# A minibinder against Death on curing protein

A methionine sits amid leucines and a valine on the helical surface of Death on curing protein from Desulfosporosinus, with charged residues around the rim. This site is the target of an 84-residue minibinder.

Target sequence: MSRFQKKRFNNLLPREILDFHDKLIARHGGAKGHYTDSLGKAESIVAQFHYASSRYKAVEALAAYLMYLIIKGHIFPDGNKRTGLLSGMVFLNINGFHLHANEKELELFAINVADSDSQLKDMIISRMKKWIGARLKRA

Starting binder: KKKKVKVKEGVPYEDLTPEERRERRKEYIEISANYLVEGRLDKPAYIKAKTKGMSKEEKKAFKKQYKKLRKEAKKAYKKLLKRQ

In silico complex, binder last:
Amino acid sequence: MSRFQKKRFNNLLPREILDFHDKLIARHGGAKGHYTDSLGKAESIVAQFHYASSRYKAVEALAAYLMYLIIKGHIFPDGNKRTGLLSGMVFLNINGFHLHANEKELELFAINVADSDSQLKDMIISRMKKWIGARLKRA
Amino acid sequence: KKKKVKVKEGVPYEDLTPEERRERRKEYIEISANYLVEGRLDKPAYIKAKTKGMSKEEKKAFKKQYKKLRKEAKKAYKKLLKRQ
Repeated sequence: MSRFQKKRFNNLLPREILDFHDKLIARHGGAKGHYTDSLGKAESIVAQFHYASSRYKAVEALAAYLMYLIIKGHIFPDGNKRTGLLSGMVFLNINGFHLHANEKELELFAINVADSDSQLKDMIISRMKKWIGARLKRA
Repeated sequence: KKKKVKVKEGVPYEDLTPEERRERRKEYIEISANYLVEGRLDKPAYIKAKTKGMSKEEKKAFKKQYKKLRKEAKKAYKKLLKRQ
């Protein structure tokens, strides 16, 4: 059973996910860009996440699910890995936690998720949950 | 125009006013975003991509600036994680 449970969670808005993406791209110096349906994709992901957050109480499981949906969701032409990471980190922080991982750990984590087999979704999310939980501290 | 609010270090999130929480979130997002960008593992490939088409002098300047930004981002993120 998780040591990081809550009855209710503060959640992200779809526009916040787009704002995170835009912030990350601005730092790269790359072209700013959404698909025509990037907002719609973010809305769908947030709706799926909100449903999960009403059913699950382990914060690291929810952060894993959120990151998975964003990294694999192809919301943007570029920056989905970092957008997923930032979104998960912010979700944890607004719920009273910090994810303690260095840049190498974060990059490898996101690459492994992005490159994972979609047919193994449940296994990958379970591994993400364990990885996050081992690095999670209360804020 | 919104009032400028500075969030004091070492204050638990639940003890902050709504305005202070918003400023702490903004700061957290900024520092975390910088860290995620500047801490790339494949730096040679990233540098090569970002400097494509630059002169030798421009590439040298970019690399110097990148090293500085990376050092600053790591320092800020480390401080952020220790502040709780």

Every structure and binding outcome here comes from computation, with nothing measured. Each trial changes the binder and is compared with the running best, initially the starting design.

## Helix 1 and its neighbours

Trial 1. What follows from changing arginine 24 to valine, serine 32 to aspartate and lysine 50 to threonine? Arg24 has no steady contact, Ser32 grazes target Leu86 and Met89, and Lys50 brushes target His28.

Result: The modelled interaction gets far weaker, with no reliable pose. A carboxylate against hydrophobic side chains may be costly, though any of the changes could contribute.

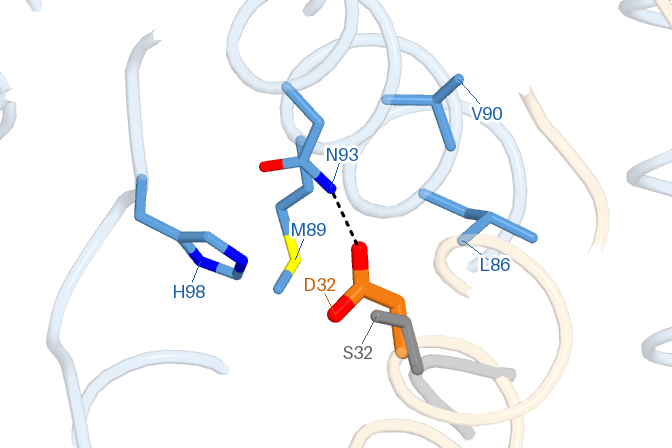
Serine 32 to aspartate near target Leu86 and Met89, with the old side chain gray, the new orange and target residues blue. Here and below, any dashes link polar atoms that lie close in one sampled model; the description keeps to bonds found in a majority of the models.

Trial 2. How do glutamate 30 to arginine and tyrosine 46 to tryptophan fare? Glu30 forms salt bridges with target Lys23 and Arg27, while Tyr46 skims target His28.

Result: The variant underperforms badly in silico and cannot be placed confidently. Reversing the charge probably turns attraction into repulsion, but the bulkier tryptophan may also interfere.

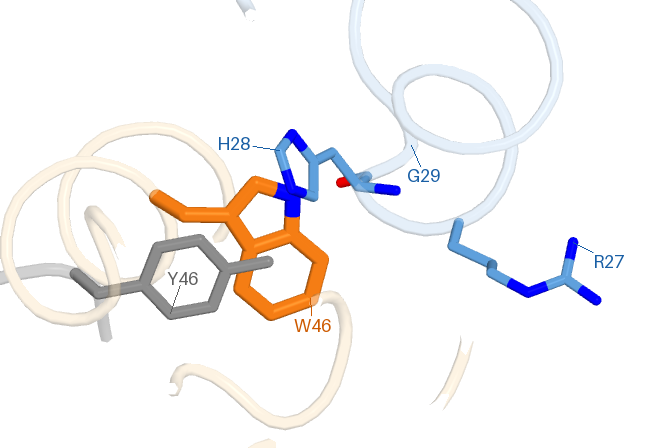
Tyrosine 46 to tryptophan, overlaid beside target Arg27, His28 and Gly29.

Trial 3. What about tyrosine 28 to leucine and serine 32 to methionine? Tyr28 rests against target Met89, Val90, Asn93 and His98, while Ser32 hardly reaches the surface.

Result: The modelled interaction gets far stronger, and this becomes the running best. Leu28 keeps Val90 and Asn93, and Met32 covers target Leu86, Met89, Val90 and Asn93. Shrinking one side chain while extending its neighbour may seat the helix better. Binder Tyr13, Glu14 and Arg25 also gain contacts at target Asn10 and Asn11.

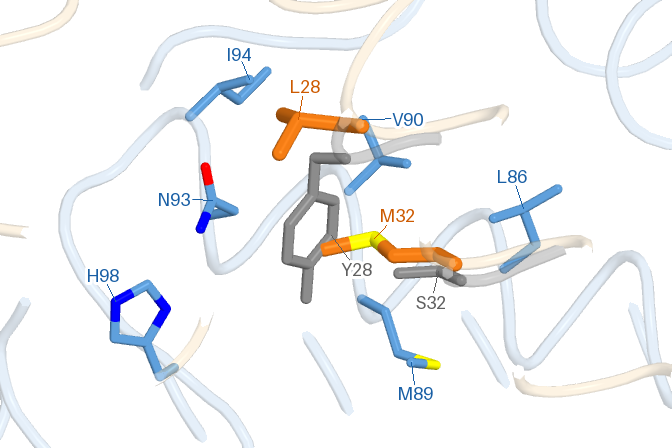
Tyrosine 28 to leucine and serine 32 to methionine, near target Met89, Val90 and Asn93.

Trial 4. What comes of tyrosine 35 to asparagine and tyrosine 46 to leucine? Tyr35 lies against target Asn102, Glu103 and Leu106, hydrogen bonding to Glu103 and the Ala101 backbone. Tyr46 leans on target His28.

Result: This pair falls far behind in silico. Leu46 keeps its contact, but Asn35 only grazes Glu103, so losing the long ring and its hydroxyl is the likelier cause.

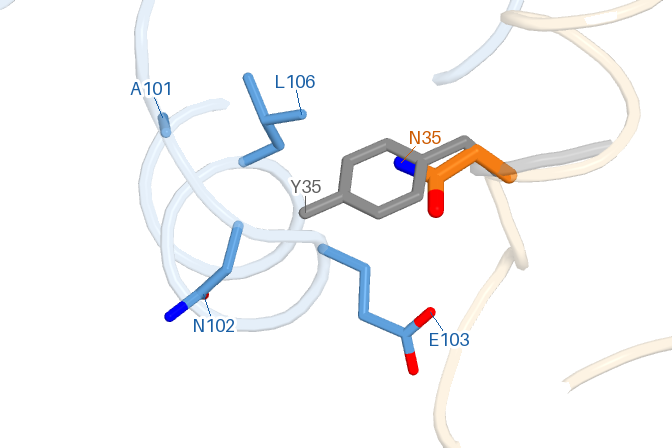
Tyrosine 35 to asparagine, with target Ala101, Asn102, Glu103 and Leu106.

## The flanks of the site

Trial 5. What happens with tyrosine 13 to phenylalanine, tyrosine 77 to serine and leucine 80 to isoleucine? Tyr13 touches target Asn10 and Ile94. Tyr77 meets target Met89 and hydrogen bonds to the Leu99 backbone, while Leu80's backbone bonds to target His98.

Result: The modelled interaction weakens sharply, leaving no dependable pose. Both tyrosine hydroxyls and a ring disappear together, so the cause cannot be singled out.

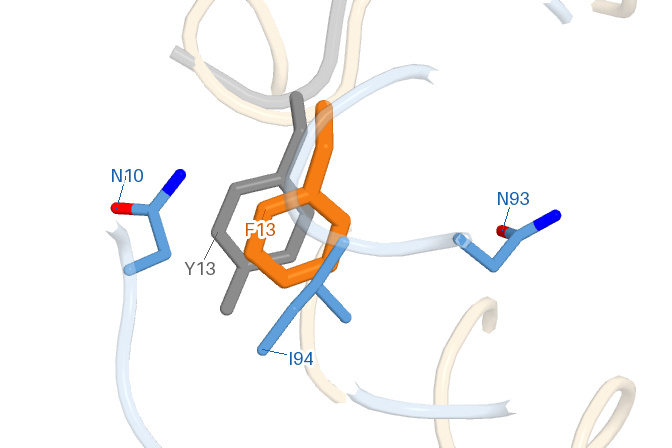
Tyrosine 13 to phenylalanine, near target Asn10, Asn93 and Ile94.

Trial 6. And arginine 25 to asparagine, arginine 40 to glutamine and glutamine 84 to leucine? Arg25 pairs with target Glu16, bonds to the Asn11 backbone and touches Ile94. Arg40 contacts target His28 and the like-charged Arg82, and Gln84 brushes target Ala139.

Result: The design underperforms heavily in silico. The pose shifts: Asn25 has no steady partner, Gln40 grazes target Glu103, and Leu84 lands on target Asn10 and Ile94. Arg25's reach and charge may have helped orient the binder.

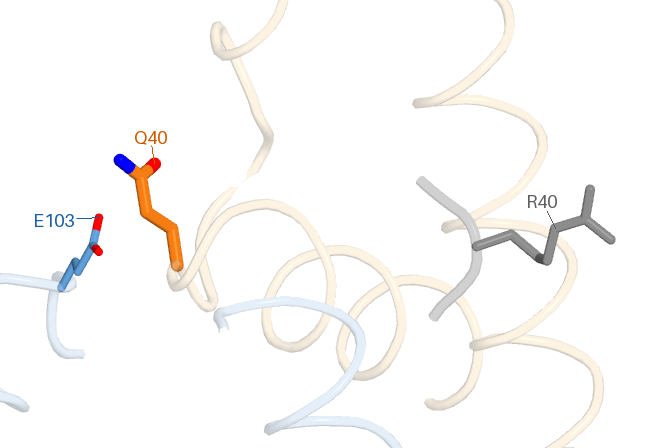
Arginine 40 to glutamine, overlaid near target Glu103.

Trial 7. Where do arginine 25 to tyrosine and leucine 81 to methionine lead? Arg25 holds target Asn11, Glu16 and Ile94, and Leu81 sits against target His98 and His100.

Result: A far weaker modelled interaction follows, without a trustworthy pose. Tyrosine cannot replace the salt bridge, although Met81 may share responsibility.

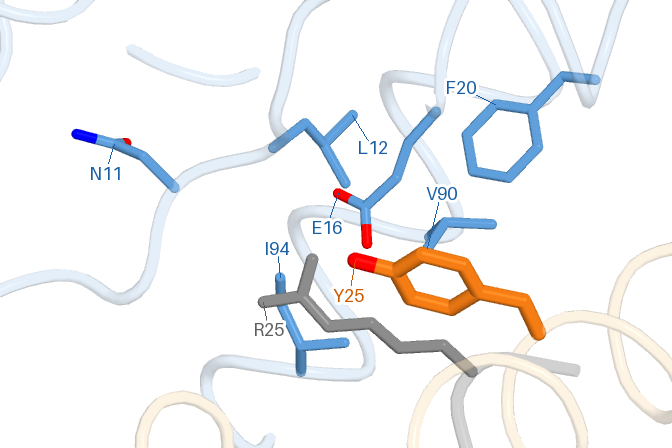
Arginine 25 to tyrosine, near target Asn11, Glu16 and Ile94.

## Helix 1 and the loop beyond it

Trial 8. What is the effect of methionine 32 to asparagine and glutamate 38 to phenylalanine? Met32 covers target Leu86, Met89, Val90 and Asn93, while Glu38 has no steady partner.

Result: The pair outperforms the running best in silico and replaces it. Asn32 keeps Met89 and hydrogen bonds to Asn93, and binder Ala33 now reaches Leu86. A compact amide may suit the patch's polar edge. Phe38 makes no steady contact, but could help indirectly.

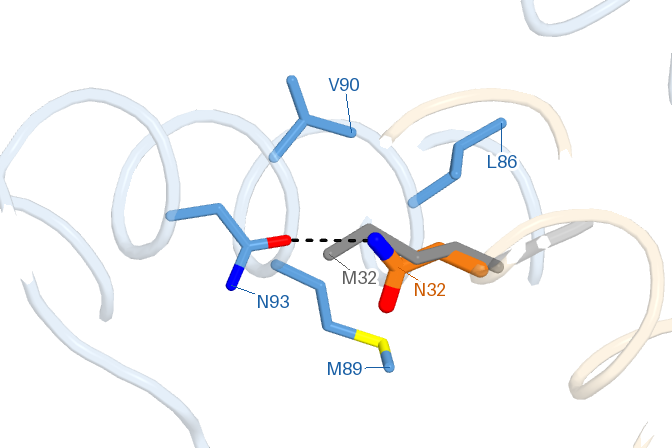
Methionine 32 to asparagine, among target Leu86, Met89, Val90 and Asn93.

Trial 9. How does the binder respond to leucine 41 to proline and alanine 49 to lysine? Leu41 touches target Lys104 and Glu107, whereas Ala49 has no steady contact.

Result: The modelled interaction is about unchanged, and the running best stays. Neither new residue engages the target, suggesting that Leu41's packing is dispensable.

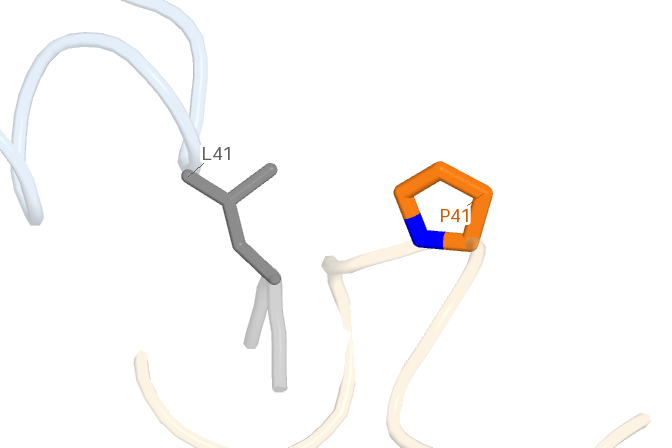
Leucine 41 to proline, overlaid with no target residue close enough to draw.

Trial 10. What follows from isoleucine 29 to leucine, tyrosine 35 to arginine and leucine 41 to methionine? Ile29 contacts target Phe20 and Lys23, Tyr35 spans target Ala101 to Leu106, and Leu41 meets target Lys104 and Glu107.

Result: The modelled interaction gets weaker. Leu29 adds target Leu86, Met41 merely skims target His28, and Arg35 retains only the Ala101 backbone bond. Binder Lys74 also loses its salt bridge to target Glu103. The missing ring at 35 is again a plausible cause.

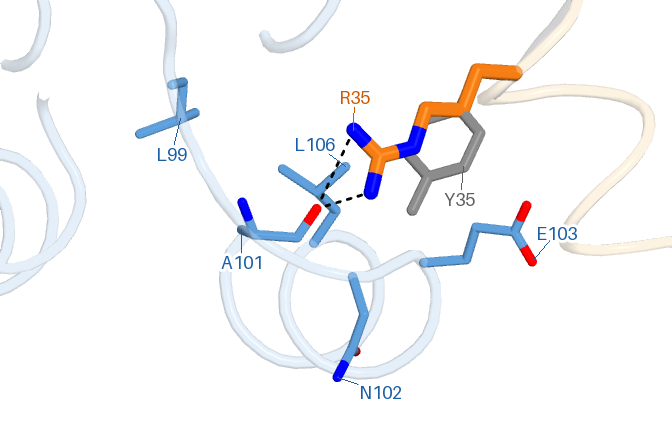
Tyrosine 35 to arginine, near target Ala101, Glu103 and Leu106.

## Helix 3 and the central patch

Trial 11. What about tyrosine 77 to phenylalanine and leucine 81 to methionine? Tyr77 contacts target Met89 and the Leu99 backbone, and Leu81 lies against target His98 and His100.

Result: In silico, the variant underperforms severely and finds no reliable pose. The lost hydroxyl could matter, but Met81 also appears in trial 7, which casts suspicion on it.

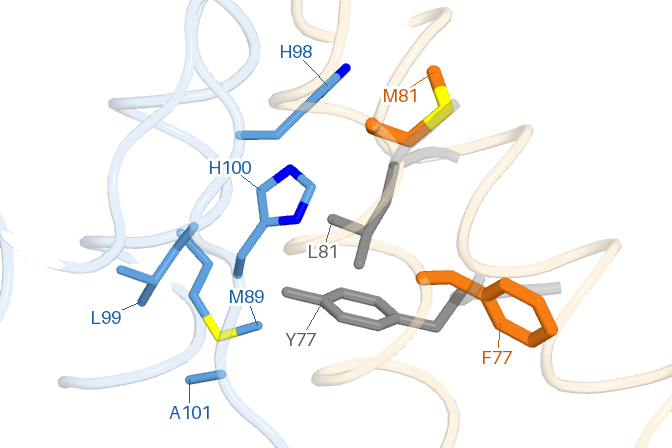
Tyrosine 77 to phenylalanine and leucine 81 to methionine, overlaid near target His98, Leu99 and His100.

Trial 12. How do tyrosine 13 to asparagine, asparagine 32 to methionine and glycine 39 to threonine fare? Tyr13 touches target Asn10 and Ile94, Asn32 meets target Met89 and Asn93, and Gly39 brushes target Glu103.

Result: The modelled interaction is much weaker. Met32 regains its earlier packing and Thr39 contacts Glu103, but Asn13 lets go. Binder Glu14 and Arg25 also lose their bonds to target Lys6 and Asn11. Since Met32 was accommodated before, Tyr13 may be what steadies this flank.

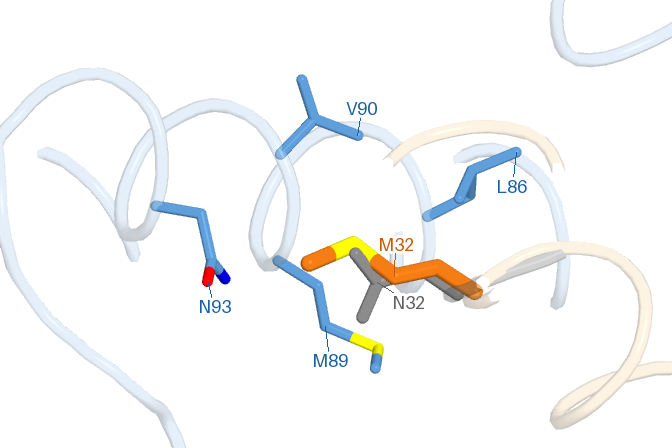
Asparagine 32 to methionine, among target Leu86, Met89, Val90 and Asn93.

Trial 13. What comes of arginine 25 to lysine, isoleucine 29 to tyrosine and asparagine 32 to threonine? Arg25 engages target Asn11, Glu16 and Ile94, Ile29 meets target Phe20 and Lys23, and Asn32 bonds to target Asn93.

Result: This combination underperforms in silico. Lys25 keeps the salt bridge, Tyr29 adds target Leu86 and a Leu24 backbone bond, and Thr32 touches target Leu86 and Met89. The lost hydrogen bonds to Asn11 and Asn93 may outweigh these gains.

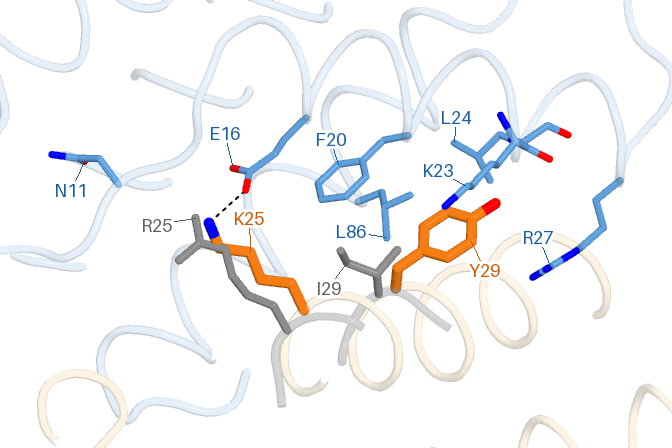
Isoleucine 29 to tyrosine and arginine 25 to lysine, near target Glu16, Phe20 and Lys23.

Trial 14. And asparagine 32 to leucine with tyrosine 77 to glutamine? Both old residues touch target Met89, with Asn32 bonding to target Asn93 and Tyr77 to the target's Leu99 backbone.

Result: The modelled interaction holds roughly level, so neither change is kept. Leu32 covers target Leu86, Met89 and Val90, while Gln77 only grazes target Leu99 and Ala101. Neither old hydrogen bond appears essential, though leucine's packing may offset their loss.

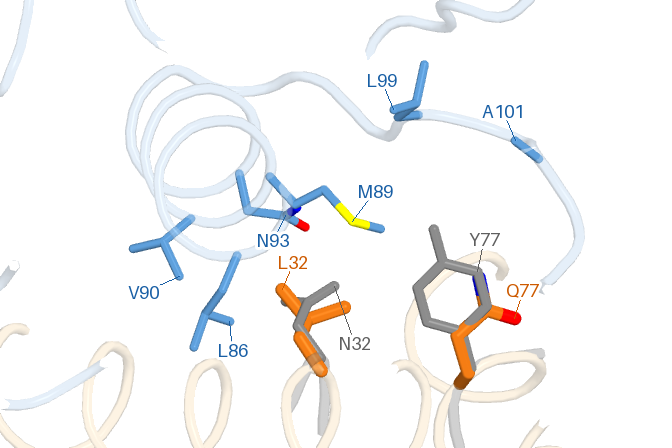
Asparagine 32 to leucine and tyrosine 77 to glutamine, near target Met89, Asn93 and Leu99.

## The charged rim

Trial 15. What happens with valine 37 to alanine and glycine 39 to valine? Val37 rests on target Arg27 and His28, and Gly39 skims target Glu103.

Result: The variant ties approximately in silico and is set aside. Ala37 keeps both partners and Val39 meets Glu103, but binder Lys74 loses its salt bridge and Tyr35 some contacts. Gains and losses may cancel.

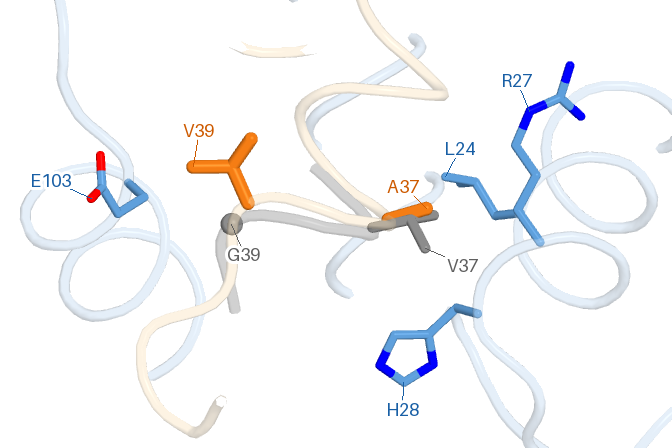
Valine 37 to alanine and glycine 39 to valine, near target Arg27, His28 and Glu103.

Trial 16. Where do glutamate 14 to histidine and leucine 41 to tryptophan lead? Glu14 pairs with target Lys6 and bonds to Asn10, while Leu41 touches target Lys104 and Glu107.

Result: Little changes in the modelled interaction, and the running best stands. His14 has no steady contact, and Trp41 lies against target Glu103 and Lys104. Both loop positions seem tolerant.

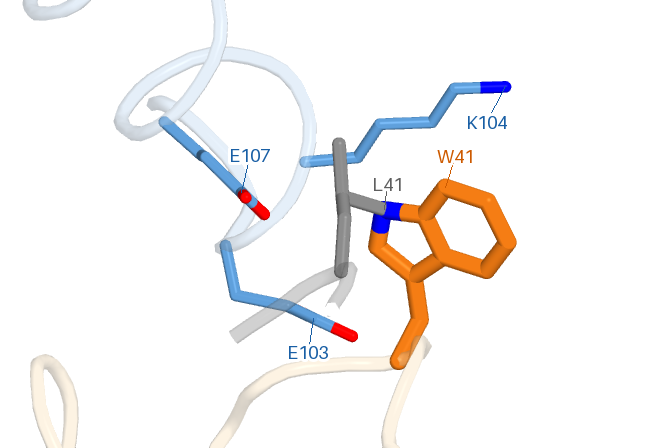
Leucine 41 to tryptophan, overlaid near target Glu103, Lys104 and Glu107.

Trial 17. What is the effect of lysine 26 to glutamate, leucine 41 to proline and lysine 43 to tyrosine? Neither lysine has a steady contact, and Leu41 meets target Lys104 and Glu107.

Result: The modelled interaction gets stronger, and these changes are kept. Glu26 forms a salt bridge with target Lys23, despite the like-charged Asp19 nearby. Pro41 contacts target Glu103, Lys104 and Glu107, Tyr43 has no steady partner, and binder Tyr46 gains a bond to the target's His28 backbone. The charge pair is a plausible contributor, but is not tested alone.

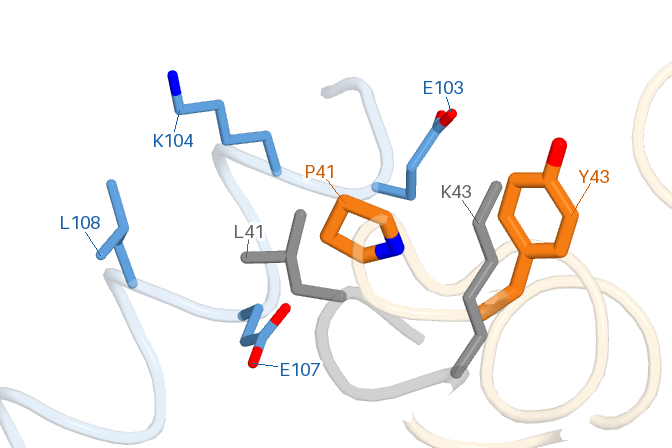
Leucine 41 to proline and lysine 43 to tyrosine, near target Glu103, Lys104 and Glu107.

## The whole interface

The trial 17 design is the overall best, far outperforming the start in silico with a confidently predicted interface. It carries Glu26, Leu28, Asn32, Phe38, Pro41 and Tyr43.

Final binder: KKKKVKVKEGVPYEDLTPEERRERREELIEINANYLVFGRPDYPAYIKAKTKGMSKEEKKAFKKQYKKLRKEAKKAYKKLLKRQ

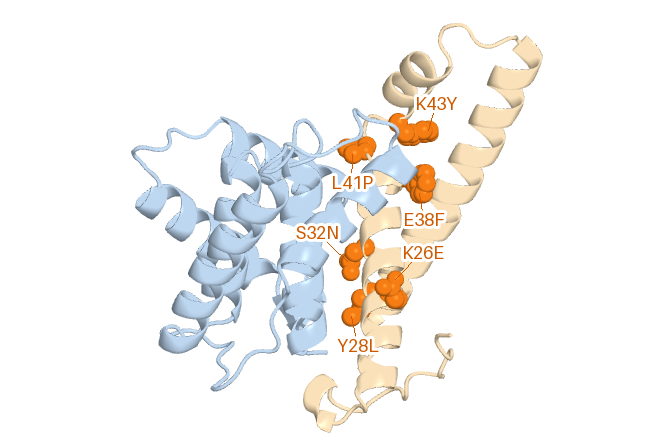
The final complex, with the target pale blue, the binder pale orange and side chains that differ from the start as orange spheres.

The predictions favor a helix laid across target Leu86, Met89 and Asn93, with binder Leu36 on the hydrophobic patch, Leu28 beside it and an uncharged asparagine, leucine or methionine at 32. They favor Tyr35 for both packing and hydrogen bonds near target Glu103, and Tyr13 and Leu81 on the flanks. Charges are best matched, with binder Arg25 facing target Glu16, and Glu26 and Glu30 facing target Lys23 and Arg27. Positions 14, 37 and 41 look permissive.

Because changes come in groups, individual preferences remain inferences. The predictions argue against aspartate at 32, arginine at 30, methionine at 81, and replacing Tyr13, Arg25 or Tyr35.